The most distinctive residue of this site is a glutamate that sits among methionines on the target's helices, an acid in mostly greasy surroundings. The target is a toxin-activating lysine-acyltransferase from Ascidiaceihabitans sp., and the chain modelled may be only one domain of it. The binder is a small protein of 63 residues, with two helices and a long loop at its C-terminal end. Nothing here was tested in a lab: the structures were computed, and each effect was called from a prediction model's own score for the interface.

Target sequence: MGTNKTDVPTSEEFTSTLGKASWLLAQSALHKNMPVSWIEPNIMAPLMFKQLRVFTRGNQPLAFLTWGYVSFAVSERLKHPDYQIALTDWRSGPDVAVVECVSPFVDGEQFKINFLKEVEQAKAARI

Starting design: MPKTMSERLEELIREVEREIEEGGGKDPFALYFLSFLKRFARAYRKLVKSGEIPENPELPDLV

Computed backbone of the complex, before any changes:
Amino acid sequence: MGTNKTDVPTSEEFTSTLGKASWLLAQSALHKNMPVSWIEPNIMAPLMFKQLRVFTRGNQPLAFLTWGYVSFAVSERLKHPDYQIALTDWRSGPDVAVVECVSPFVDGEQFKINFLKEVEQAKAARI
Amino acid sequence: MPKTMSERLEELIREVEREIEEGGGKDPFALYFLSFLKRFARAYRKLVKSGEIPENPELPDLV
Repeated sequence: MGTNKTDVPTSEEFTSTLGKASWLLAQSALHKNMPVSWIEPNIMAPLMFKQLRVFTRGNQPLAFLTWGYVSFAVSERLKHPDYQIALTDWRSGPDVAVVECVSPFVDGEQFKINFLKEVEQAKAARI
Repeated sequence: MPKTMSERLEELIREVEREIEEGGGKDPFALYFLSFLKRFARAYRKLVKSGEIPENPELPDLV
């Protein structure tokens, strides 16, 4: 049985995580010139849903990843690089889709692979 | 009955309002965060009311 995702971050958790994510964006050649307005829909919204994870080594952030619980239709739209994610998309269905993976220091593919393995383990543990 | 996300958002909003007041009401980042929280909570509640987002979804338990 899955869990209800009703929790929200504390003010301290929100501020700390936003700071780490913003710092990681600044380190990323792909993201450092993104408009600041990108942050509310792409970072702050999933953070409120607790659908953002920062990967660290010691005290240093290395990468962050956001994911949605999406319908098939939303998962297809997310494949288009110019698609602007809407608030409803983050909780549109039962399937986990990685939305952003910002990994300026190491190959982000391993973070995505490990995360998706964790998802499959969580699905298998339902019963 | 477990708390809904809407209820938890209202609790967080009240907590942030109290923190701002205790800090003298002048912290620009805290005021922006409160503004964002209120906008997010309003949008979330409208989507739940319209049925576009489930209030208590069963989703994979991820850390």

That glutamate is the target's E40. In the starting design, two residues of the binder's helix 2 answer it: Y32 with a hydrogen bond and R39 with a salt bridge. Around them, F33, F36, L37, F40 and Y44 cover a greasy surface that includes the target's F14, M44, M48 and F49. Helix 1 runs along the target's T6, D7 and V8, where R8 pairs with D7. The C-terminal loop reaches a second greasy patch, where L62 sits against W67, Y69, F115 and V119. The starting design was the first reference, meaning the best design so far, and each substitution was made on the reference of its moment.

Trial 1: D61N

The substitution was D61N, in the C-terminal loop. Following D61N, this binder was predicted to bind the target as tightly as the reference, which stayed unchanged. D61 had rested against the target's T3, and N61 did the same. The two side chains are nearly the same size, and T3 carries no charge, so losing the negative charge probably cost little here. The backbone hydrogen bond from the binder's E52 to the target's T88 also disappeared, with no visible penalty.

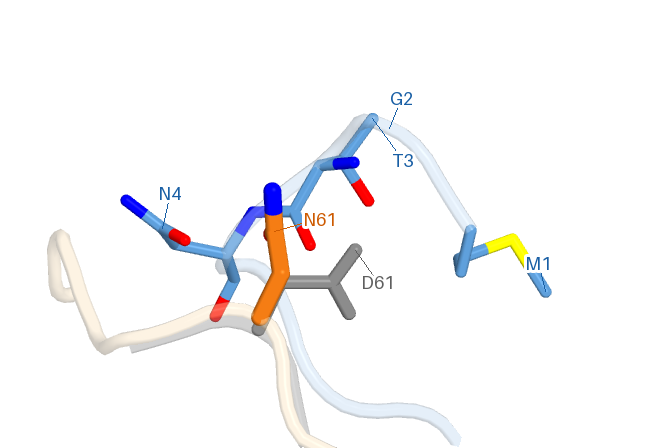
The binder's D61N substitution, with the old side chain in gray, the new one in orange and the target's M1, G2, T3 and N4 in blue. The close-ups each come from a single predicted structure, whose polar contacts are dashed; only those that persist from model to model count as bonds in the text.

Trial 2: L12T

The substitution was L12T, on helix 1. Carrying L12T, the binder was probably a weaker binder than the reference, by the model's reckoning, and it was set aside. L12 had only grazed the target's V8, P9, S11 and M48, while T12 settled against V8 alone. Threonine is smaller and more polar than leucine, so the likely loss was greasy bulk. With so little contact to begin with, some of that bulk may have mattered inside the binder rather than against the target.

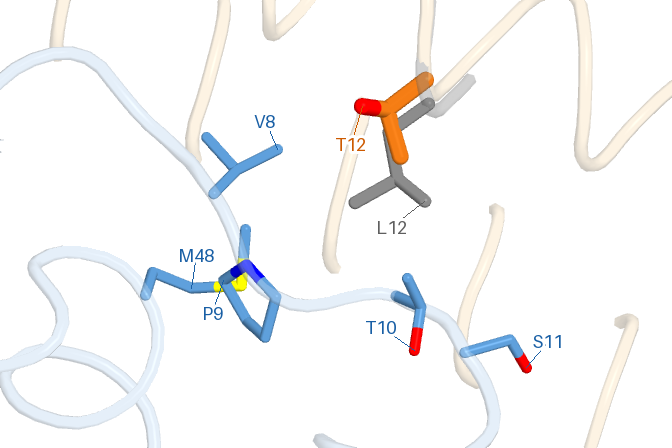
Close-up of L12T on the binder, with the target's V8, P9, T10, S11 and M48.

Trial 3: D61E

The substitution was D61E, a return to the loop position of the first trial. For variant D61E, the predicted affinity was at parity with the reference, which was kept. E61 still lay against the target's T3, as D61 had. Glutamate keeps the charge and adds length, whereas asparagine had kept the size and dropped the charge. Neither change registered, which suggests that this spot asks for little. Elsewhere, the binder's Y32 came into closer contact with E40, and E52 again lost its hydrogen bond to T88.

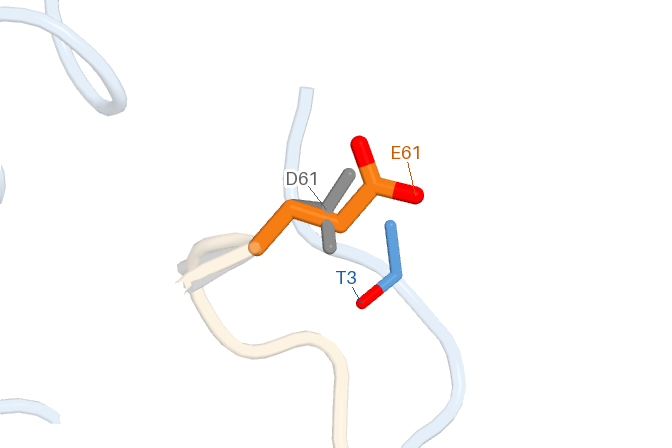
Close-up of D61E on the binder, with the target's T3.

Trial 4: L62F

The substitution was L62F, near the end of the C-terminal loop. Following L62F, this binder was expected to bind the target as tightly as the reference, so the reference did not change. L62 sat in the greasy patch formed by the target's W67, Y69, F115 and V119. F62 held all four contacts and added V96. A larger aromatic side chain suits such surroundings as well as leucine does, which probably explains why it was tolerated. The extra contact brought no predicted benefit.

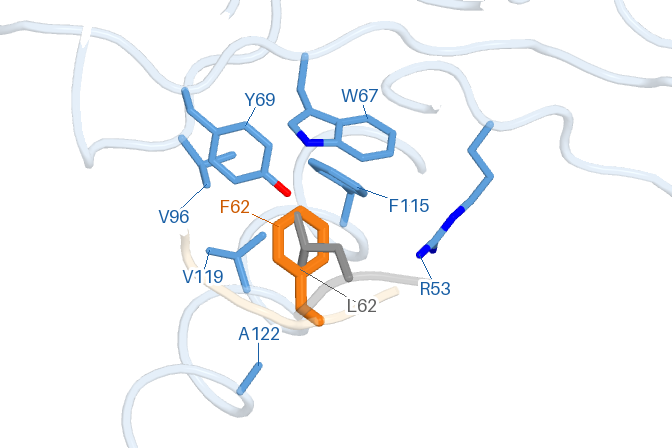
Close-up of L62F on the binder, with the target's R53, W67, Y69, V96, F115, V119 and A122.

Trial 5: F29Y

The substitution was F29Y, near the start of helix 2. Carrying F29Y, the binder was probably no different from the reference in modelled strength, and the reference stood. F29 had lain against the target's T15 and L18, but Y29 kept no steady contact with the target at all. Tyrosine is phenylalanine with a polar hydroxyl added, which may make it less inclined to stay against L18. Since the contact vanished without a predicted cost, it was probably contributing little.

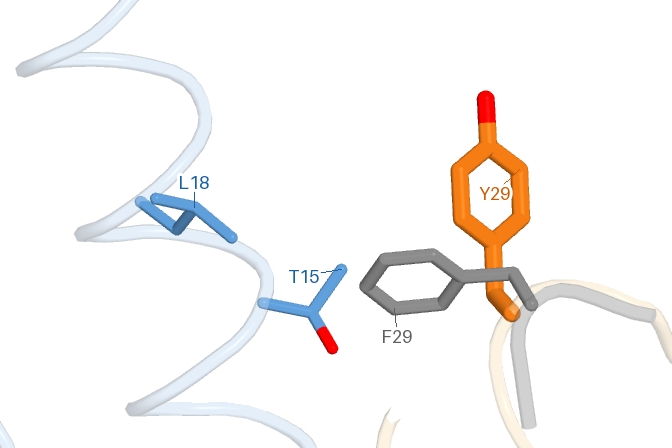
Close-up of F29Y on the binder, with the target's T15 and L18.

Trial 6: F40H

The substitution was F40H, in the middle of the greasy face of helix 2. For variant F40H, the model gave a loss of predicted affinity, and the reference was retained. F40 had touched the target's A45, M48, F49 and L87, while H40 kept only M48 and L87. Histidine's ring is smaller and more polar, a poorer match for greasy neighbors, and that is the likeliest reason for the loss. The binder's L9 gained contacts with M48 and F49, but L47 came away from L87. The binder's M5 also moved from T6 to R91, and E52 lost its bond to T88.

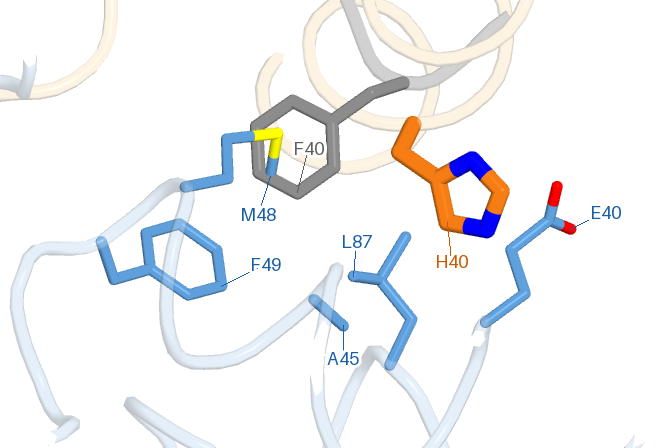
Close-up of F40H on the binder, with the target's E40, A45, M48, F49 and L87.

Trial 7: E19N

The substitution was E19N, toward the far end of helix 1. Following E19N, this binder was predicted to bind the target as tightly as the reference, and nothing was carried forward. E19 had made only a glancing contact with the target's S11, and N19 made no steady one. With so little interaction at stake, the exchange of a charged side chain for a shorter neutral one probably had nothing to disturb. The hydrogen bond from E52 to T88 was missing here too.

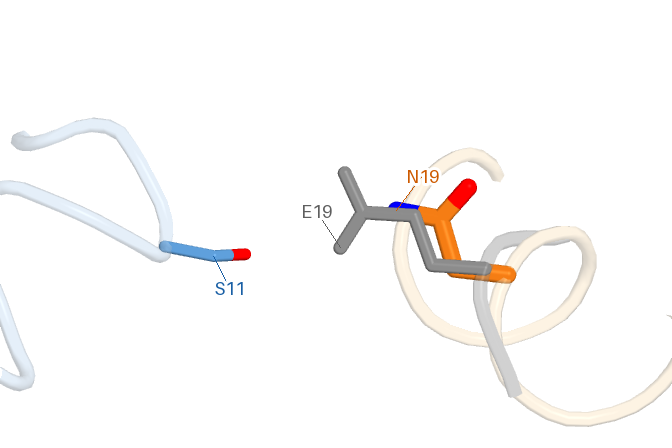
Close-up of E19N on the binder, with the target's S11.

Trial 8: E58K

The substitution was E58K, in the C-terminal loop, reversing the charge. Carrying E58K, the binder was probably no different from the reference, as far as the model could tell, and the reference remained. E58 had brushed the target's M1, T3 and N4. K58 brushed M1 and R126 instead, and the binder's L62 lost its contact with Y69. Lysine and arginine are both positive, so R126 is not a natural partner, but the touch was probably too light for the charge to matter.

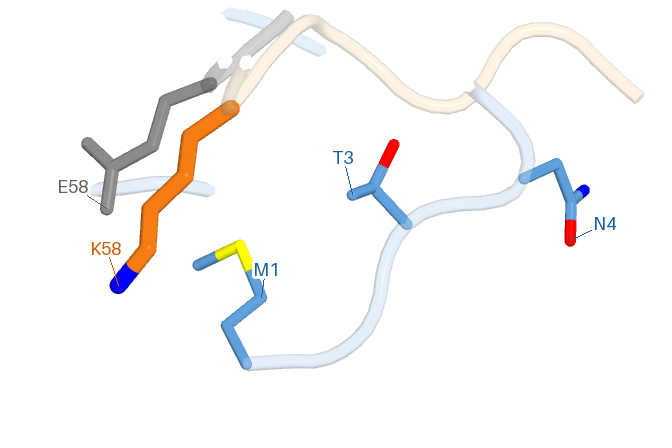
Close-up of E58K on the binder, with the target's M1, T3 and N4.

Trial 9: L9V

The substitution was L9V, on helix 1. For variant L9V, the predicted affinity was at parity with the reference, which was left as it was. L9 had sat against the target's V8, while V9 only skimmed V8 and M48. Valine is shorter but just as greasy, so the character of the spot was preserved, which may be why the thinner contact was tolerated. Around it, the binder's L12 gained S11 and Y32 gained closer contact with E40, while F40 lost A45.

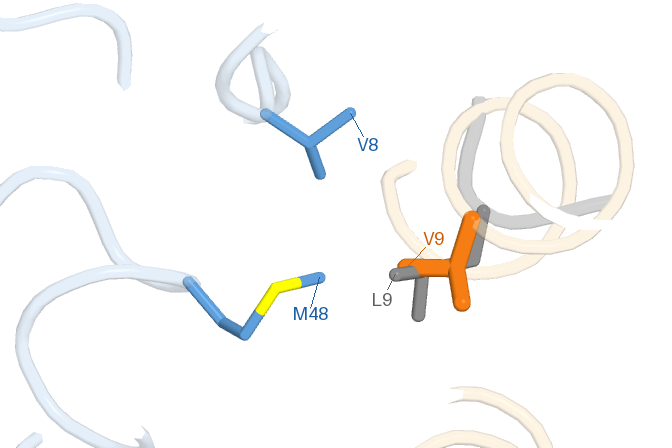
Close-up of L9V on the binder, with the target's V8 and M48.

Trial 10: I53T

The substitution was I53T, in the loop just after helix 2. Following I53T, this binder was predicted to bind the target less tightly, and the reference was kept. I53 had lain against the target's T88 and R91, and T53 barely reached either. Threonine is smaller and more polar than isoleucine, so the likely cost was greasy contact. The binder's F29 also lost L18, and E52 lost its bond to T88, but both of those losses had appeared in trials that ended at parity. A new backbone hydrogen bond from L59 to R126 did not make up the difference.

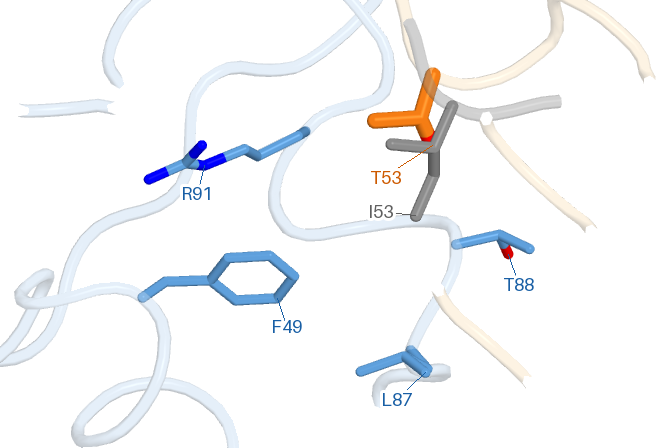
Close-up of I53T on the binder, with the target's F49, L87, T88 and R91.

Trial 11: L9R

The substitution was L9R, at the position where valine had been tried. Carrying L9R, the binder was probably a far weaker binder than the reference, a large predicted drop, and the reference stayed in place. L9 had rested against the target's V8. With R9, the model could not settle on a trustworthy placement of the binder, so there are no new contacts to read. Valine was tolerated here and arginine was not, which points to the long, charged side chain being unwelcome beside greasy V8.

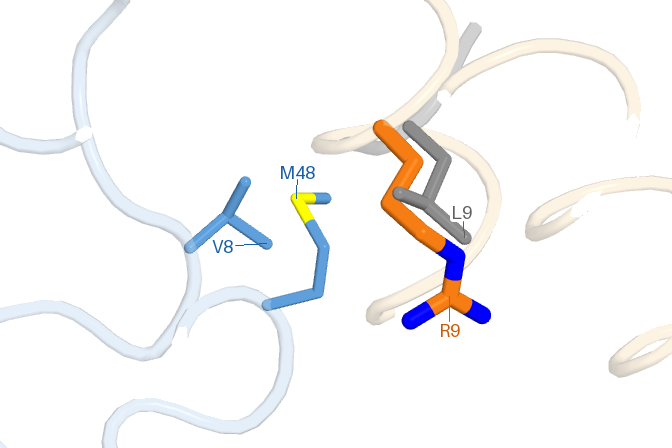
Close-up of L9R on the binder, with the target's V8 and M48.

Trial 12: F36Y

The substitution was F36Y, at the center of helix 2. For variant F36Y, the predicted affinity came out at parity, and the reference did not move. F36 had touched the target's F14, E40, M44 and M48. Y36 kept all four, and its side chain added a hydrogen bond to the backbone of A45. The binder's D61 also gained a hydrogen bond to T3, while the backbone hydrogen bonds from E52 to T88 and from P60 to Y69 were lost. These changes may have offset one another, though the contacts alone cannot prove it.

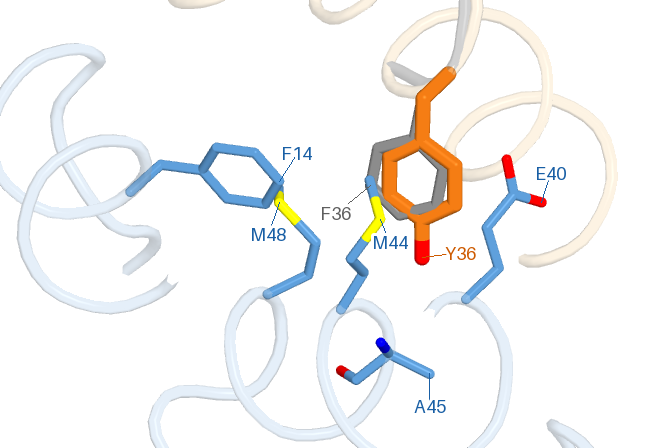
Close-up of F36Y on the binder, with the target's F14, E40, M44, A45 and M48.

Trial 13: R8Q

The substitution was R8Q, on helix 1. Following R8Q, this binder was predicted to bind the target more tightly, and it became the new reference. R8 had touched the target's T6, D7 and V8 and formed a salt bridge with D7. Q8 kept all three contacts and replaced the salt bridge with two hydrogen bonds, one to the side chain of D7 and one to its backbone. A neutral, polar amide can pair well with both, which may be why losing the charge did no harm. The contacts do not fully explain a gain, since the binder also lost M5 against T6, L59 against K5 and the bond from P60 to Y69. M5 did pick up D7.

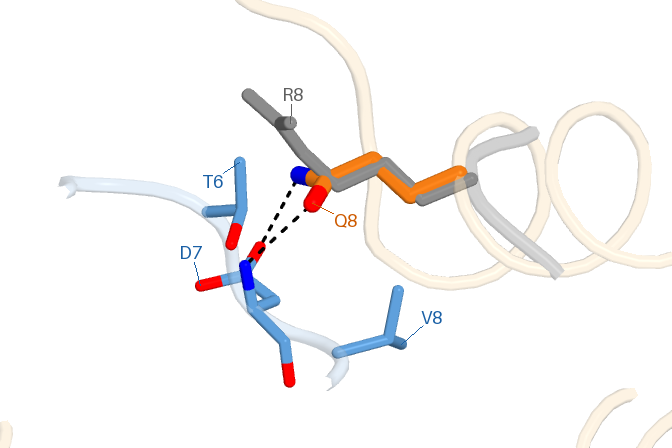
Close-up of R8Q on the binder, with the target's T6, D7 and V8.

Trial 14: V63N

The substitution was V63N, the binder's last residue, now made on the reference carrying R8Q. Carrying V63N, the binder was probably no different from that reference in computed strength, so R8Q alone went forward. V63 had only grazed the target's R53, whereas the side chain of N63 formed a hydrogen bond to the backbone of K50. A polar side chain suits such a bond, yet no benefit was predicted. The end of a chain is often mobile, which may limit what one bond there is worth.

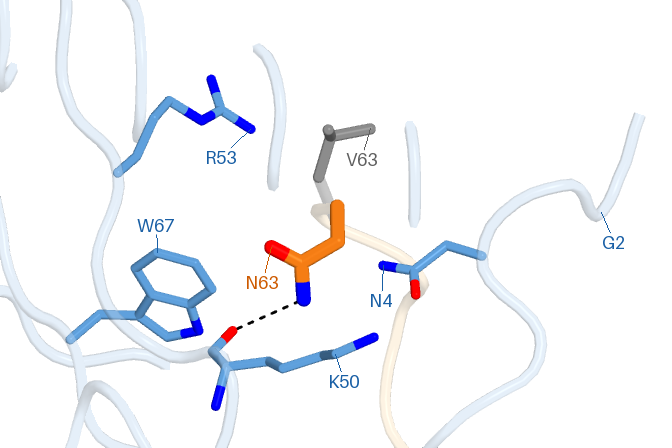
Close-up of V63N on the binder, with the target's G2, N4, K50, R53 and W67.

Trial 15: L59Y

The substitution was L59Y, in the C-terminal loop. For variant L59Y, the model gave a gain in predicted affinity, and the reference now carried both R8Q and L59Y. L59 had sat against the target's Y69 and R91, with a backbone hydrogen bond to R126. Y59 kept Y69 and R91 but lost that bond, and the neighboring P60 lost Y69. The likely advantage is the broad aromatic ring, which suits both a tyrosine and an arginine better than leucine does.

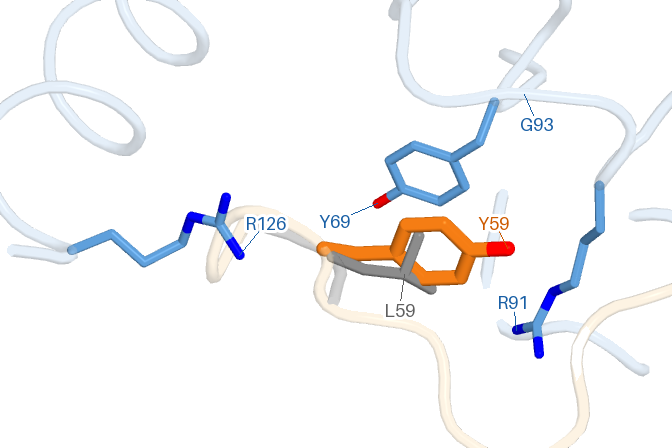
Close-up of L59Y on the binder, with the target's Y69, R91, G93 and R126.

Trial 16: V63N

The substitution was V63N again, this time on the reference carrying L59Y as well. Following V63N, this binder was predicted to bind the target as tightly as the reference, which was retained. V63 now had no steady contact with the target, and N63 only skimmed K50 and W67. The hydrogen bond to K50 seen on the earlier reference did not return. With weak contact before and after, there was probably little for the substitution to change.

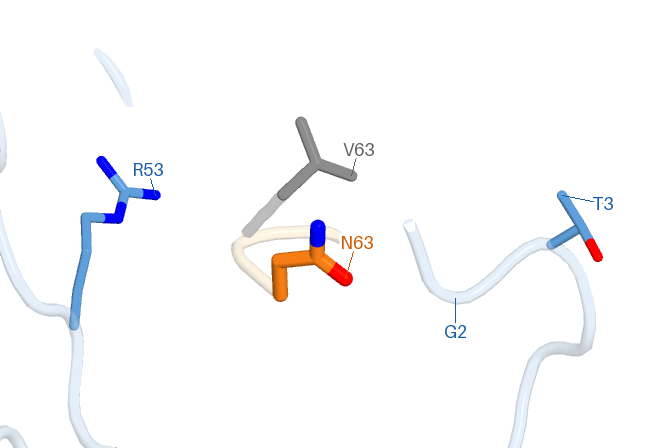
Close-up of V63N on the binder carrying L59Y, with the target's G2, T3 and R53.

Trial 17: L12F

The substitution was L12F, at the helix 1 position where threonine had been tried. Carrying L12F, the binder was probably a weaker binder than the reference, according to the model, and it was not carried forward. L12 had grazed the target's P9, S11 and M48. F12 made firmer contact with T10, S11 and M48, but the binder's F33 lost S11. More contact did not mean a better prediction. Phenylalanine is bulkier than leucine, so crowding is a reasonable guess, and both a smaller and a larger side chain have now fared worse here.

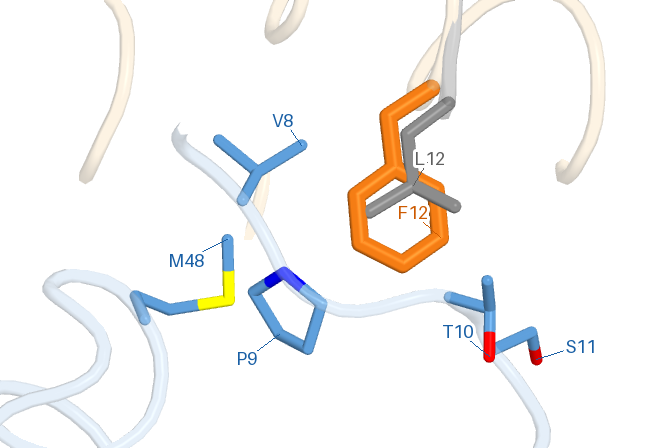
Close-up of L12F on the binder, with the target's V8, P9, T10, S11 and M48.

Trial 18: L47P

The substitution was L47P, toward the end of helix 2. For variant L47P, the model gave a large loss of predicted affinity, and the reference kept its leucine. L47 had rested against the target's L87 and T88. With P47, no dependable placement of the binder emerged, so no contacts can be compared. Proline cannot supply the backbone hydrogen bond that a helix normally uses and tends to break or bend one, so the damage probably reached well beyond this side chain.

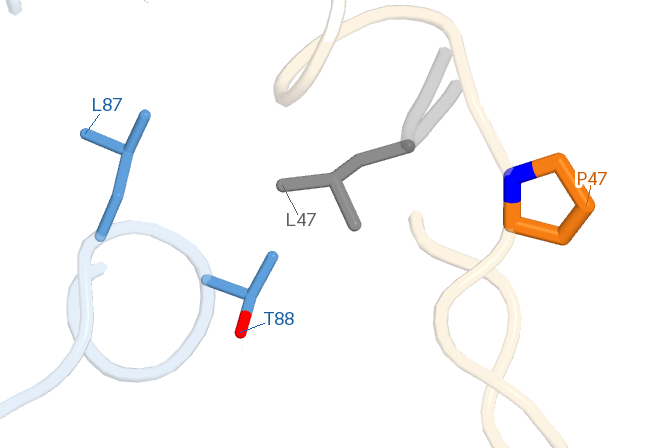
Close-up of L47P on the binder, with the target's L87 and T88.

The design that came through

The best design overall was the starting one with R8Q and L59Y, predicted to bind more tightly than the start.

Final design: MPKTMSEQLEELIREVEREIEEGGGKDPFALYFLSFLKRFARAYRKLVKSGEIPENPEYPDLV

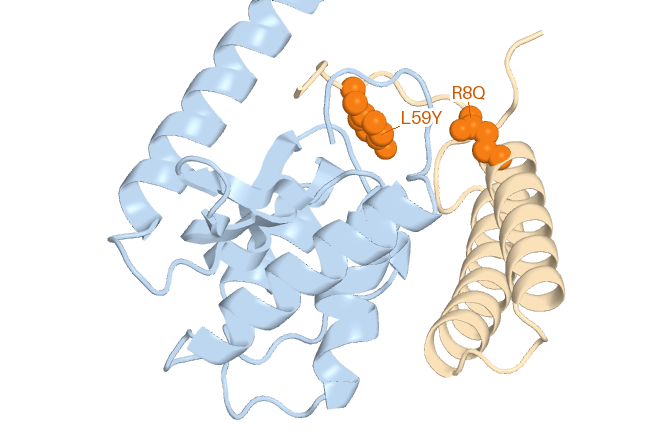
The whole final complex, with the target in pale blue, the binder in pale orange and the side chains that differ from the start, Q8 and Y59, as orange spheres.

What this target wants from a binder

The predictions favor a greasy helix 2 laid over the target's F14, M44, A45, M48, F49 and L87. At position 40 they favor phenylalanine over the smaller, more polar histidine. Position 36 accepted phenylalanine or tyrosine equally. Y32 and R39 answer E40 throughout, but neither was varied, so their importance is inferred from contacts alone. Proline at position 47 is best avoided, a warning about the helix more than about the need for leucine.

On helix 1, position 9 should stay greasy and uncharged: valine passed, while arginine was strongly disfavored. Position 12 favored leucine over both threonine and phenylalanine, although it barely meets the target. At position 8, beside D7, glutamine was favored over arginine, so an acid on the target does not always call for a positive charge.

In the loops, position 53 favored greasy isoleucine over threonine against T88 and R91, and position 59 favored tyrosine over leucine against Y69 and R91. Position 62 needs a greasy side chain for the patch around W67 and F115, and leucine and phenylalanine served equally well.

Positions 19, 29, 58, 61 and 63 tolerated what was tried, so they offer room for changes made for other reasons. Single contacts deserve caution. The hydrogen bond from E52 to T88 vanished in trials that ended at parity as well as in weaker ones, and neither F62's added contact nor N63's new bond brought a predicted gain. What the predictions reward most consistently is a side chain whose size and polarity suit its neighbors.